Side-chain swaps in a minibinder against Arp2/3 complex subunit 5

The target, actin-related protein 2/3 complex subunit 5 from Basidiomycota: MSDYAFRKIDIDALDEDVLLPSDLYDPDPRGPDGVLEDAKRRSADVRGLVSRGDVAGALSTILTDPPYGDGVDEAKSLTTSSLLLILNSTRSADIPTMIKNLDQVQQDRLMAYLYKGMAVLAQGGEVSGSVLLTWHEKLTEVAGVGCIVRVMTDRKTL

The starting binder, a helical miniprotein of 66 residues: MSEKDKKFMMDNAKIFVKLINGELSKKEIEKIKKKLKEQLKELKKGPDDEDTRAMIYQVKLLLKLA

Predicted complex (target, then binder):
Amino acid sequence: MSDYAFRKIDIDALDEDVLLPSDLYDPDPRGPDGVLEDAKRRSADVRGLVSRGDVAGALSTILTDPPYGDGVDEAKSLTTSSLLLILNSTRSADIPTMIKNLDQVQQDRLMAYLYKGMAVLAQGGEVSGSVLLTWHEKLTEVAGVGCIVRVMTDRKTL
Amino acid sequence: MSEKDKKFMMDNAKIFVKLINGELSKKEIEKIKKKLKEQLKELKKGPDDEDTRAMIYQVKLLLKLA
Repeated sequence: MSDYAFRKIDIDALDEDVLLPSDLYDPDPRGPDGVLEDAKRRSADVRGLVSRGDVAGALSTILTDPPYGDGVDEAKSLTTSSLLLILNSTRSADIPTMIKNLDQVQQDRLMAYLYKGMAVLAQGGEVSGSVLLTWHEKLTEVAGVGCIVRVMTDRKTL
Repeated sequence: MSEKDKKFMMDNAKIFVKLINGELSKKEIEKIKKKLKEQLKELKKGPDDEDTRAMIYQVKLLLKLA
């Protein structure tokens, strides 16, 4: 507890930082059908990039314009599955370099997906806990605890 | 990864989700901390392999977040 600034990310801090729902955000201009079509395209692009060994390109691709909000569950599922494929396809030694190539927005999005992956694991879904935890460790080492704080206070739902 | 290790990680992921969602009382958190400390002690006796390191990291992460 005292080793981190946990007062900034504890449950009470999250409650105080949470504004009520997406009425504070502009609607996604793609609309639900556009969000789904983009997710399908990115999922296919990711599979191709991974098969060619370009996991860094795949990661950058999937962290662009992710599906947020309600009514796009298929897009969210496709995107999460594509992200998990990339994580599973990356050699442990390469992880820090891949993270350093991401900007802060992409690093925060990656952390948010790791937390979504933890929720999948908690429900007994098909995901490797070891992979998720290794990526979480390396992302925290590169990006710092500020990344965790930003993700814990972000109300956008992936 | 063994089925035992998968269950270990899944059970602690359930704790993680409850913790970040604010679903645990102060009393429940203290009980969980005691359990996590015992898990850490037993894990440190185990093999030095990738799955054990991940489980140790998971427990340490939960202790820091709690």

The site was a largely helical face of the target. From the binder's first helix, Met9, Met10, Ala13, Lys14, Phe16 and Val17 lay along a stretch running from target Tyr115 to Ser130. From its third helix, Asp51, Ala54, Tyr57, Gln58 and Leu61 met target Ser130, Leu133, His136 and Glu137.

All structures and binding outcomes here came from prediction, and none was measured. Each mutant was built on and compared with the best design so far, called the reference. Swaps always name binder positions.

1. The first mutant was F16L+K33E+L61V. Phe16 had rested on target Tyr115 and Met118, and Leu61 on target His136, while Lys33 had no steady partner on the target. Binding was evaluated for the trio, which was predicted to hurt it badly. The mutant could not be placed on the target with confidence. Two hydrophobic contact residues had shrunk together, which may have loosened the fit, though the charge reversal could also have mattered.

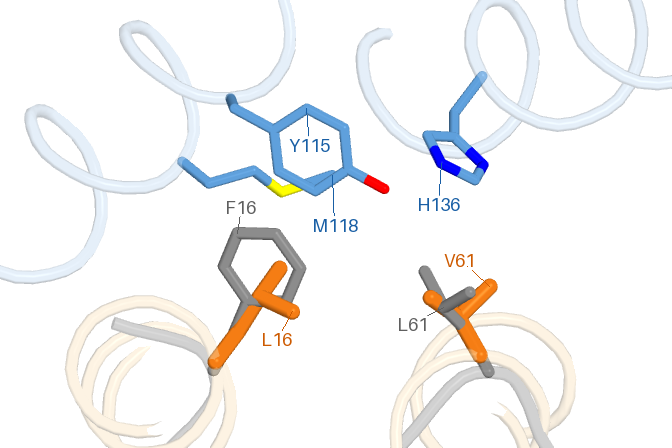
F16L and L61V near target Tyr115, Met118 and His136, with old side chains in gray, new ones in orange and target residues in blue. Dashes in these pictures mark polar contacts in a single prediction; the discussion ignores those that don't recur across predictions.

2. L65V+A66S altered the binder's last two residues, neither of which held a steady contact with the target. Per the model, the pair probably impaired recognition severely. The new residues made no lasting contact either, so the contacts did not explain the loss. Valine and serine suit helices less well than leucine and alanine, and fraying of the third helix was one possibility.

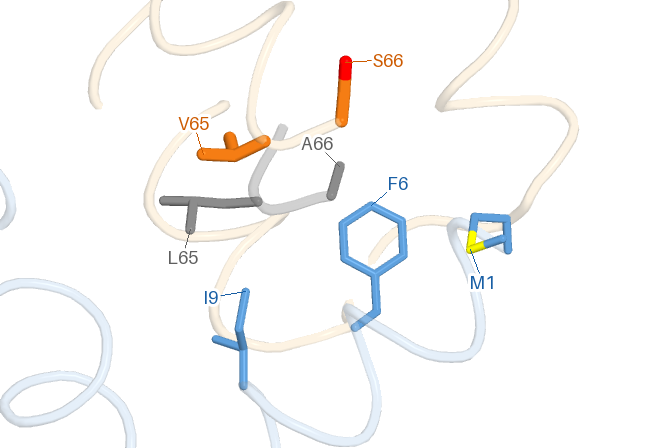
L65V and A66S, shown with target Met1, Phe6 and Ile9.

3. G22T+K64Y+L65Y changed a loop glycine and two residues late in the third helix, all without regular target contacts. With these swaps, the binder's affinity was expected to fall steeply. No reliable pose emerged. Glycine can adopt backbone angles that threonine resists, and two new aromatic rings need room, so either the turn or the helix end may have been disturbed.

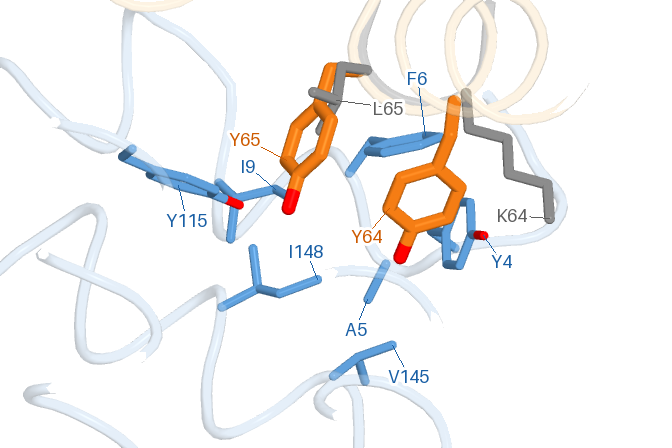
K64Y and L65Y laid onto the reference pose, with target residues including Phe6, Tyr115, Val145 and Ile148.

4. In M10L+L19I, the outgoing Met10 had lain against target Leu121 and Ala122, whereas Leu19 had stayed off the interface. Our model estimated that the swaps greatly diminished binding. The binder's position became uncertain. Both changes preserved hydrophobicity but altered shape: leucine is branched where methionine is slender and flexible, and isoleucine branches closer to the backbone than leucine. Either could have upset the first helix.

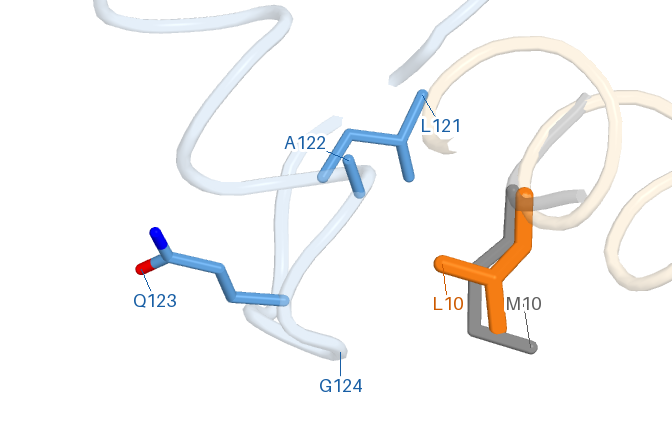
M10L beside target Leu121, Ala122, Gln123 and Gly124.

5. A13V+G22P replaced Ala13, which had nestled against target Leu121 and Ala122, and the loop residue Gly22, which had no steady target contact. Under this variant, interaction with the target was predicted to be strongly disfavoured. The model settled on no trustworthy complex. Valine may have been too wide for the spot that alanine filled, or proline may have forced the loop out of shape.

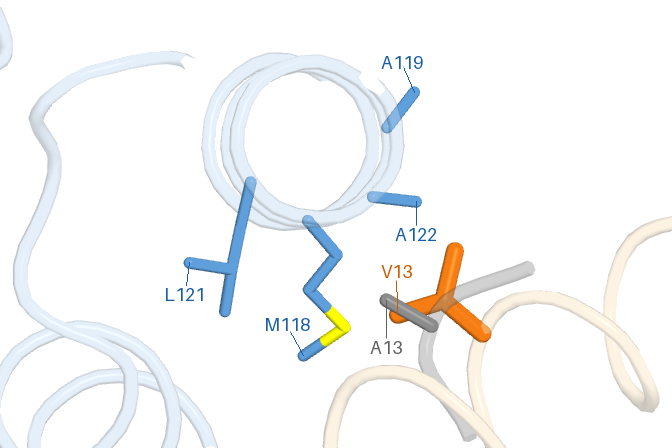
A13V among target Met118, Ala119, Leu121 and Ala122.

6. Q58L+V59A changed neighbours in the third helix. Gln58 had leaned on target Leu133, and Val59 had no stable contact with the target. When binding was evaluated, the pair was predicted to help, and this mutant became the reference. Leu58 kept the contact with Leu133, while binder Met9 lost its contact with target Ser130. Setting a hydrocarbon side chain against a leucine, in place of a polar amide, was the likely benefit. Alanine favours helices more than valine does, however, so V59A may have shared the credit.

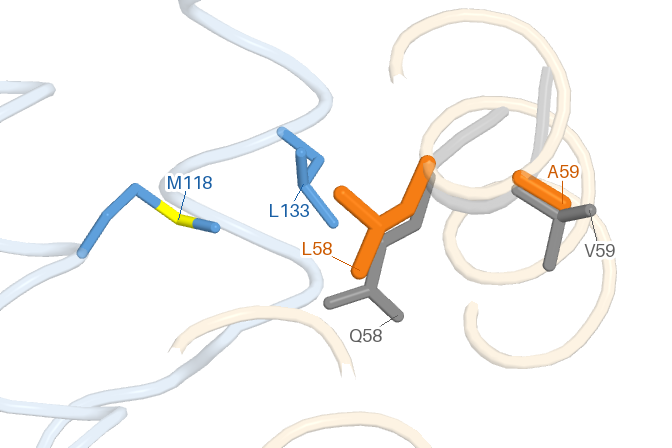
Q58L and V59A with target Met118 and Leu133.

7. F16M+V17R+L61V was built on that new reference. Phe16 had touched target Tyr115 and Met118, Val17 target Ala119, and Leu61 target His136. Per the model, the combination probably did great harm to recognition. It yielded no dependable binding geometry. The mutant had lost an aromatic ring, shortened a leucine and put a long, charged arginine against a small nonpolar residue, and any of these might have spoiled the packing.

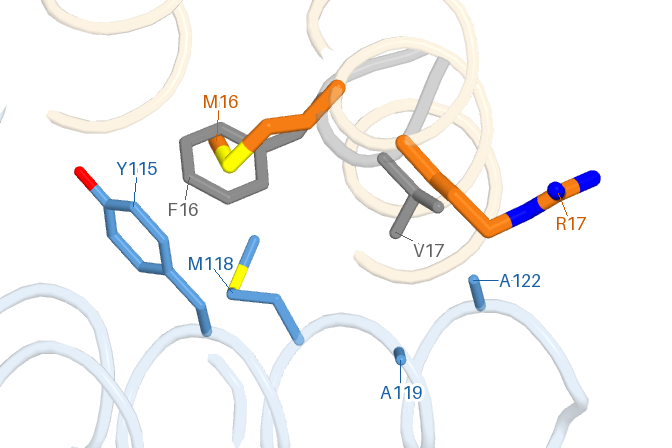
F16M and V17R overlaid on the reference pose, near target Tyr115, Met118, Ala119 and Ala122.

8. K14F+D51A+Y57A involved three contact residues. Lys14 had rested on target Ala122, and Asp51 had hydrogen-bonded to target Ser130. Tyr57 had spanned target Leu133, His136 and Glu137, with a hydrogen bond to the histidine. A binder carrying these swaps was expected to lose much of its affinity. Its placement could not be resolved. Alanine side chains can form neither hydrogen bond, nor cover the area of a tyrosine ring, so the third helix had probably lost much of its hold.

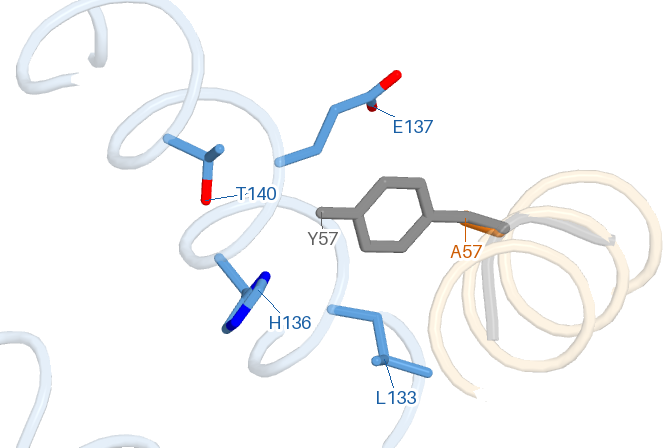
Y57A laid onto the reference pose, facing target Leu133, His136, Glu137 and Thr140.

9. K14V+Y57K returned to Lys14, on target Ala122, and Tyr57, on target Leu133, His136 and Glu137. Our model estimated that this pair sharply reduced binding. No convincing pose was found. A lysine might in principle pair with Glu137, but it offers no flat ring to lay over Leu133 and His136. That loss was a plausible cause, although position 14 had again changed alongside it.

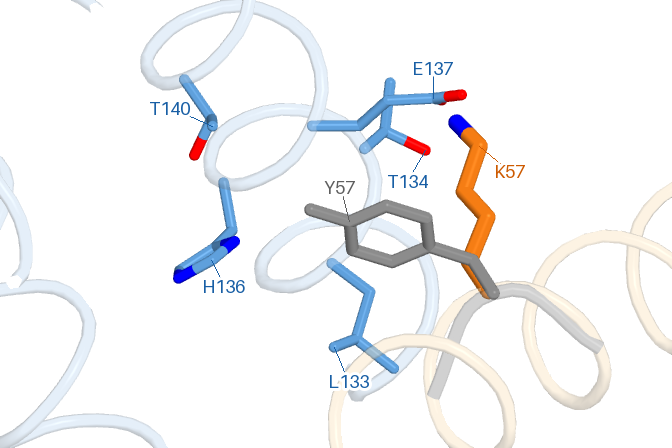
Y57K on the reference pose, with target Leu133, Thr134, His136, Glu137 and Thr140.

10. D5N+M10K changed Asp5, which had no steady target contact, and Met10, which in this reference touched target Ala122. Under this variant, the predicted interaction was essentially unaffected, and the reference stayed in place. Asn5 remained off the interface, while Lys10 kept Ala122 and also reached target Gly124. Lysine's unbranched chain could probably pack much as methionine's had, with its charged tip left in solvent.

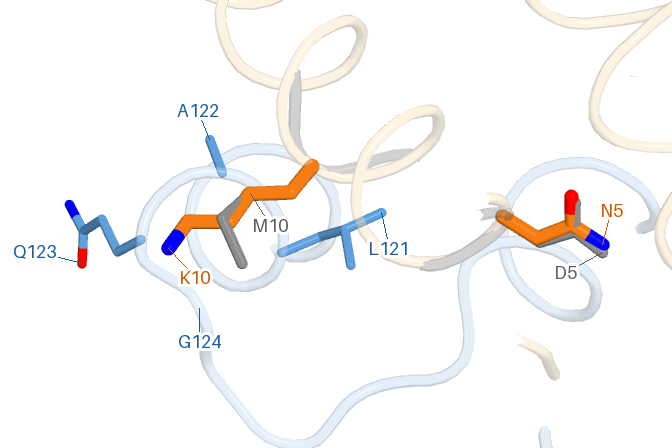
M10K and D5N, with target Leu121, Ala122, Gln123 and Gly124.

11. F16V+V17I altered Phe16, which sat on target Tyr115 and Met118, and Val17, which sat on target Ala119. The evaluation predicted that the pair hurt binding heavily. Yet Val16 retained both partners, Ile17 touched Met118 as well as Ala119, and binder Leu65 picked up target Met152. The contacts alone therefore did not account for the drop. A valine can touch the same residues as a phenylalanine while burying much less surface, which may have been the cost.

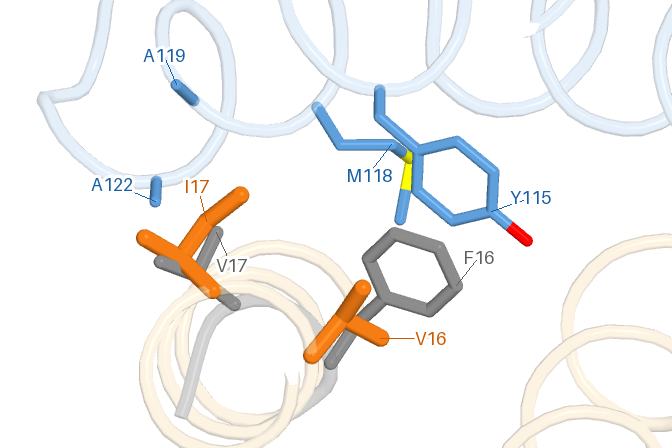
V17I and F16V against target Tyr115, Met118, Ala119 and Ala122.

12. F16Y+A54I enlarged Phe16, the partner of target Tyr115 and Met118, and Ala54, which lay against target Ser130 and Leu133. Per the model, recognition was probably much impaired. The complex had no well-defined arrangement. Isoleucine may have wedged the third helix away from the target, or the added hydroxyl at position 16 may have been awkward to bury.

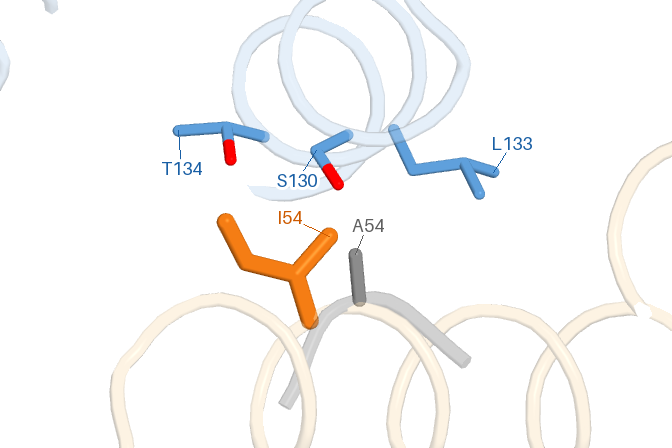
A54I superimposed on the reference pose, by target Ser130, Leu133 and Thr134.

13. In I20N+D51T, the original Ile20 had packed against target Tyr115 and Met152, and Asp51 had hydrogen-bonded to target Ser130. With both swaps, affinity was expected to drop a long way. Asn20 kept only Tyr115, Thr51 merely grazed Ser130, and binder Met9 lost target Gly129. A polar amide was probably a poor match for the hydrophobic patch, and threonine evidently did not reproduce the aspartate's hydrogen bond, so both ends of the interface may have suffered.

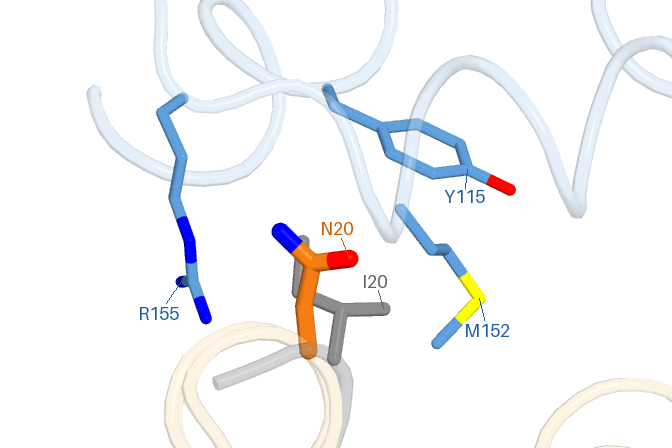
I20N near target Tyr115, Met152 and Arg155.

14. A13L+L58Y put larger side chains in place of Ala13, on target Leu121 and Ala122, and Leu58, on target Leu133. Our model estimated a large loss of binding. It could not dock the mutant with any certainty. Crowding was the likely reason. Both larger residues tried at position 13 had now fared poorly, which suggested a tight space, though neither had been tested alone.

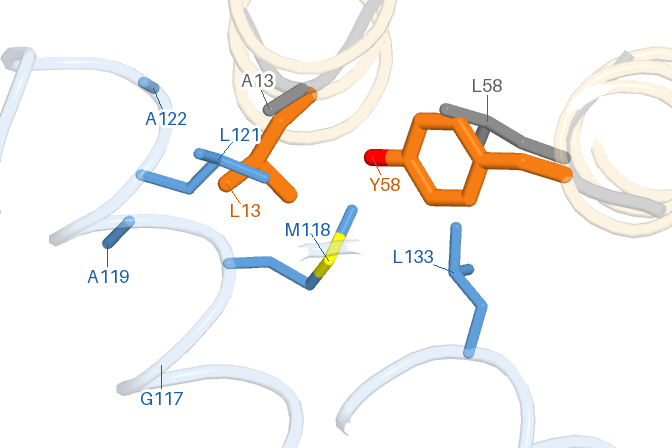
A13L and L58Y laid onto the reference pose, with target residues including Met118, Leu121, Ala122 and Leu133.

15. D51Y+A54H+L61Q reworked the third helix, where Asp51 had hydrogen-bonded to target Ser130, Ala54 had touched Ser130 and Leu133, and Leu61 had touched target His136. Under this variant, the modelled interaction was heavily disfavoured. No credible pose remained. Two rings near Ser130 may have been more than that surface could accommodate, and glutamine made the residue facing His136 more polar.

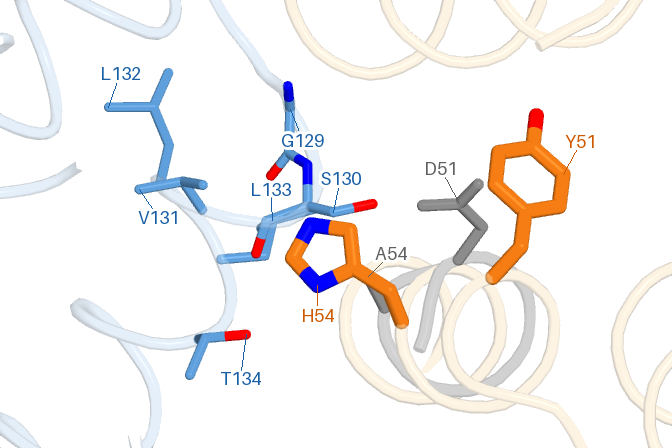
A54H and D51Y on the reference pose, along target Gly129 to Thr134.

16. M9H+Y57L replaced Met9, which lay on target Gly129 and Leu133, and Tyr57, with its contacts to target Leu133, His136 and Glu137. Binding was evaluated and predicted to be far weaker. The binder again lacked a reliable placement. Leucine, like alanine and lysine before it, could not supply tyrosine's combination of ring and hydroxyl. The stiffer, more polar histidine may also have fitted poorly where methionine had been.

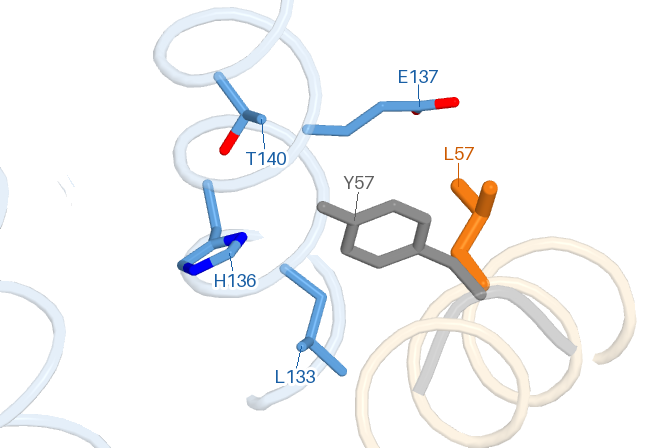
Y57L overlaid on the reference pose, opposite target Leu133, His136, Glu137 and Thr140.

17. F8L+M10K+I20M changed the first helix. Phe8 had no steady target contact, Met10 had touched target Ala122, and Ile20 had touched target Tyr115 and Met152. Per the model, the trio probably enhanced recognition, and it became the reference. Leu8 stayed off the interface and Lys10 added target Gly124. Met20 kept both earlier partners and extended to target Ile148 and Val151. Elsewhere, binder Met9 gained target Leu121, Val17 gained Tyr115, and Asn21 formed a hydrogen bond to Tyr115. Methionine's longer reach into a hydrophobic patch was the most plausible benefit, since M10K had changed little in mutant 10, but no variant isolated I20M.

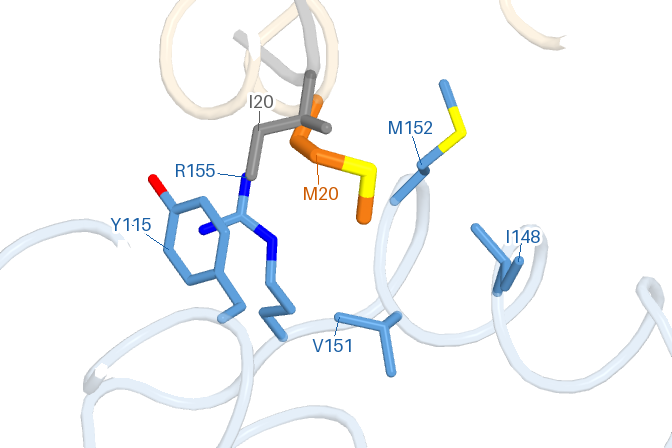
I20M among target Tyr115, Ile148, Val151, Met152 and Arg155.

18. K10L+R53M+L65A started from this reference, in which Lys10 touched target Ala122 and Gly124, Leu65 touched target Ile148, and Arg53 had no regular target partner. Carrying these swaps, the binder was expected to bind much more weakly. Its pose shifted. Leu10 kept only Ala122, and neither Met53 nor Ala65 held a contact. Binder Val17 lost target Tyr115, and Met20 lost Ile148 and Val151. Shortening Leu65 may have removed support around Ile148, although leucine at position 10 had also featured in an earlier large loss.

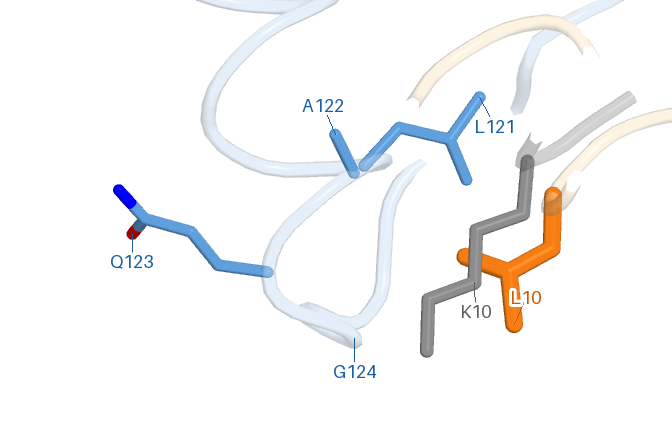
K10L beside target Leu121, Ala122, Gln123 and Gly124.

19. F16V+L61E changed Phe16, on target Tyr115 and Met118, and Leu61, on target His136. Our model estimated that the pair markedly diminished binding. Val16 held only Tyr115, while Glu61 still touched His136. Binder Leu65 gained target Met152, but Lys10 lost target Gly124, Val17 lost Tyr115 and Met20 lost Ile148. Removing the ring probably loosened packing along the first helix, and a partly buried carboxylate may have added to the penalty.

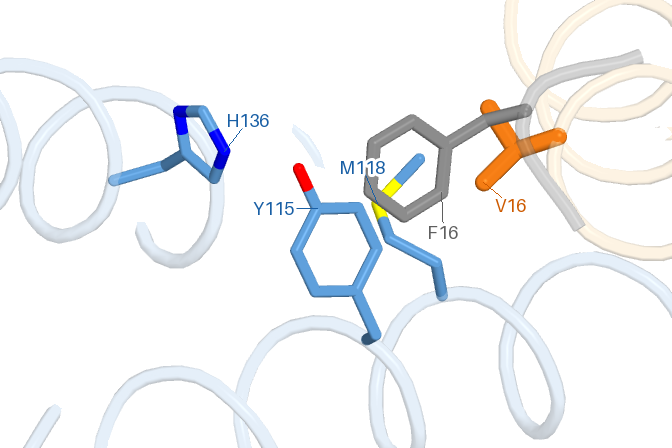
F16V with target Tyr115, Met118 and His136.

The best design overall was mutant 17, which carried F8L+M10K+I20M+Q58L+V59A relative to the start. Its predicted binding was far better than the starting binder's, and its interface was modelled with confidence.

Its sequence: MSEKDKKLMKDNAKIFVKLMNGELSKKEIEKIKKKLKEQLKELKKGPDDEDTRAMIYLAKLLLKLA

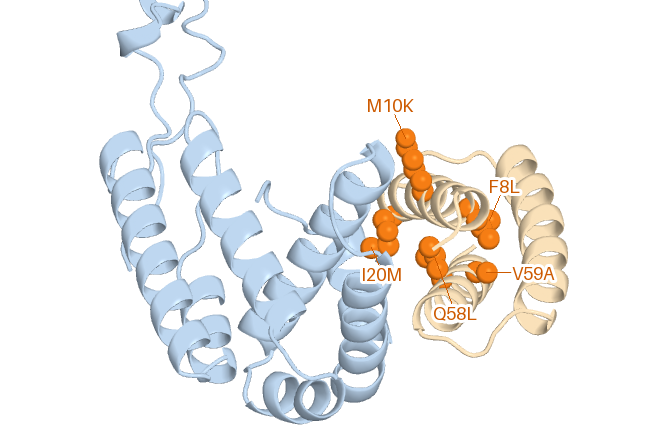
The whole final complex, with the target in pale blue, the binder in pale orange and the side chains that differ from the start as orange spheres.

For this target, the predictions favoured a mostly hydrophobic binder face with a few well-placed hydrogen bonds. On the first helix, that meant phenylalanine at 16 against target Tyr115 and Met118, a compact valine at 17, and a long, flexible methionine at 20 reaching target Tyr115, Ile148, Val151 and Met152. Binder Met9 covered target Leu121, Gly129 and Leu133, and Asn21 hydrogen-bonded to target Tyr115 and Arg155. Near target Ala122, position 10 accepted unbranched methionine or lysine, and lysine was retained at 14.

On the third helix, the predictions favoured aspartate at 51 to bond with target Ser130, and tyrosine at 57 to cover target Leu133, His136 and Glu137. Leucines suited position 58 against target Met118 and Leu133, position 61 against His136, and position 65 against Ile148. Alanine was preferred at 13 and 54, where the two proteins appeared to approach closely.

The changes to avoid were added bulk at those alanines, replacement of Phe16, Asp51 or Tyr57, shorter side chains at 61 or 65, and polar ones at 9, 17, 20 or 61. Mutants lacking the loop residue Gly22 also fared poorly. Because every mutant combined swaps, each of these preferences was an inference from predictions for the combinations tried.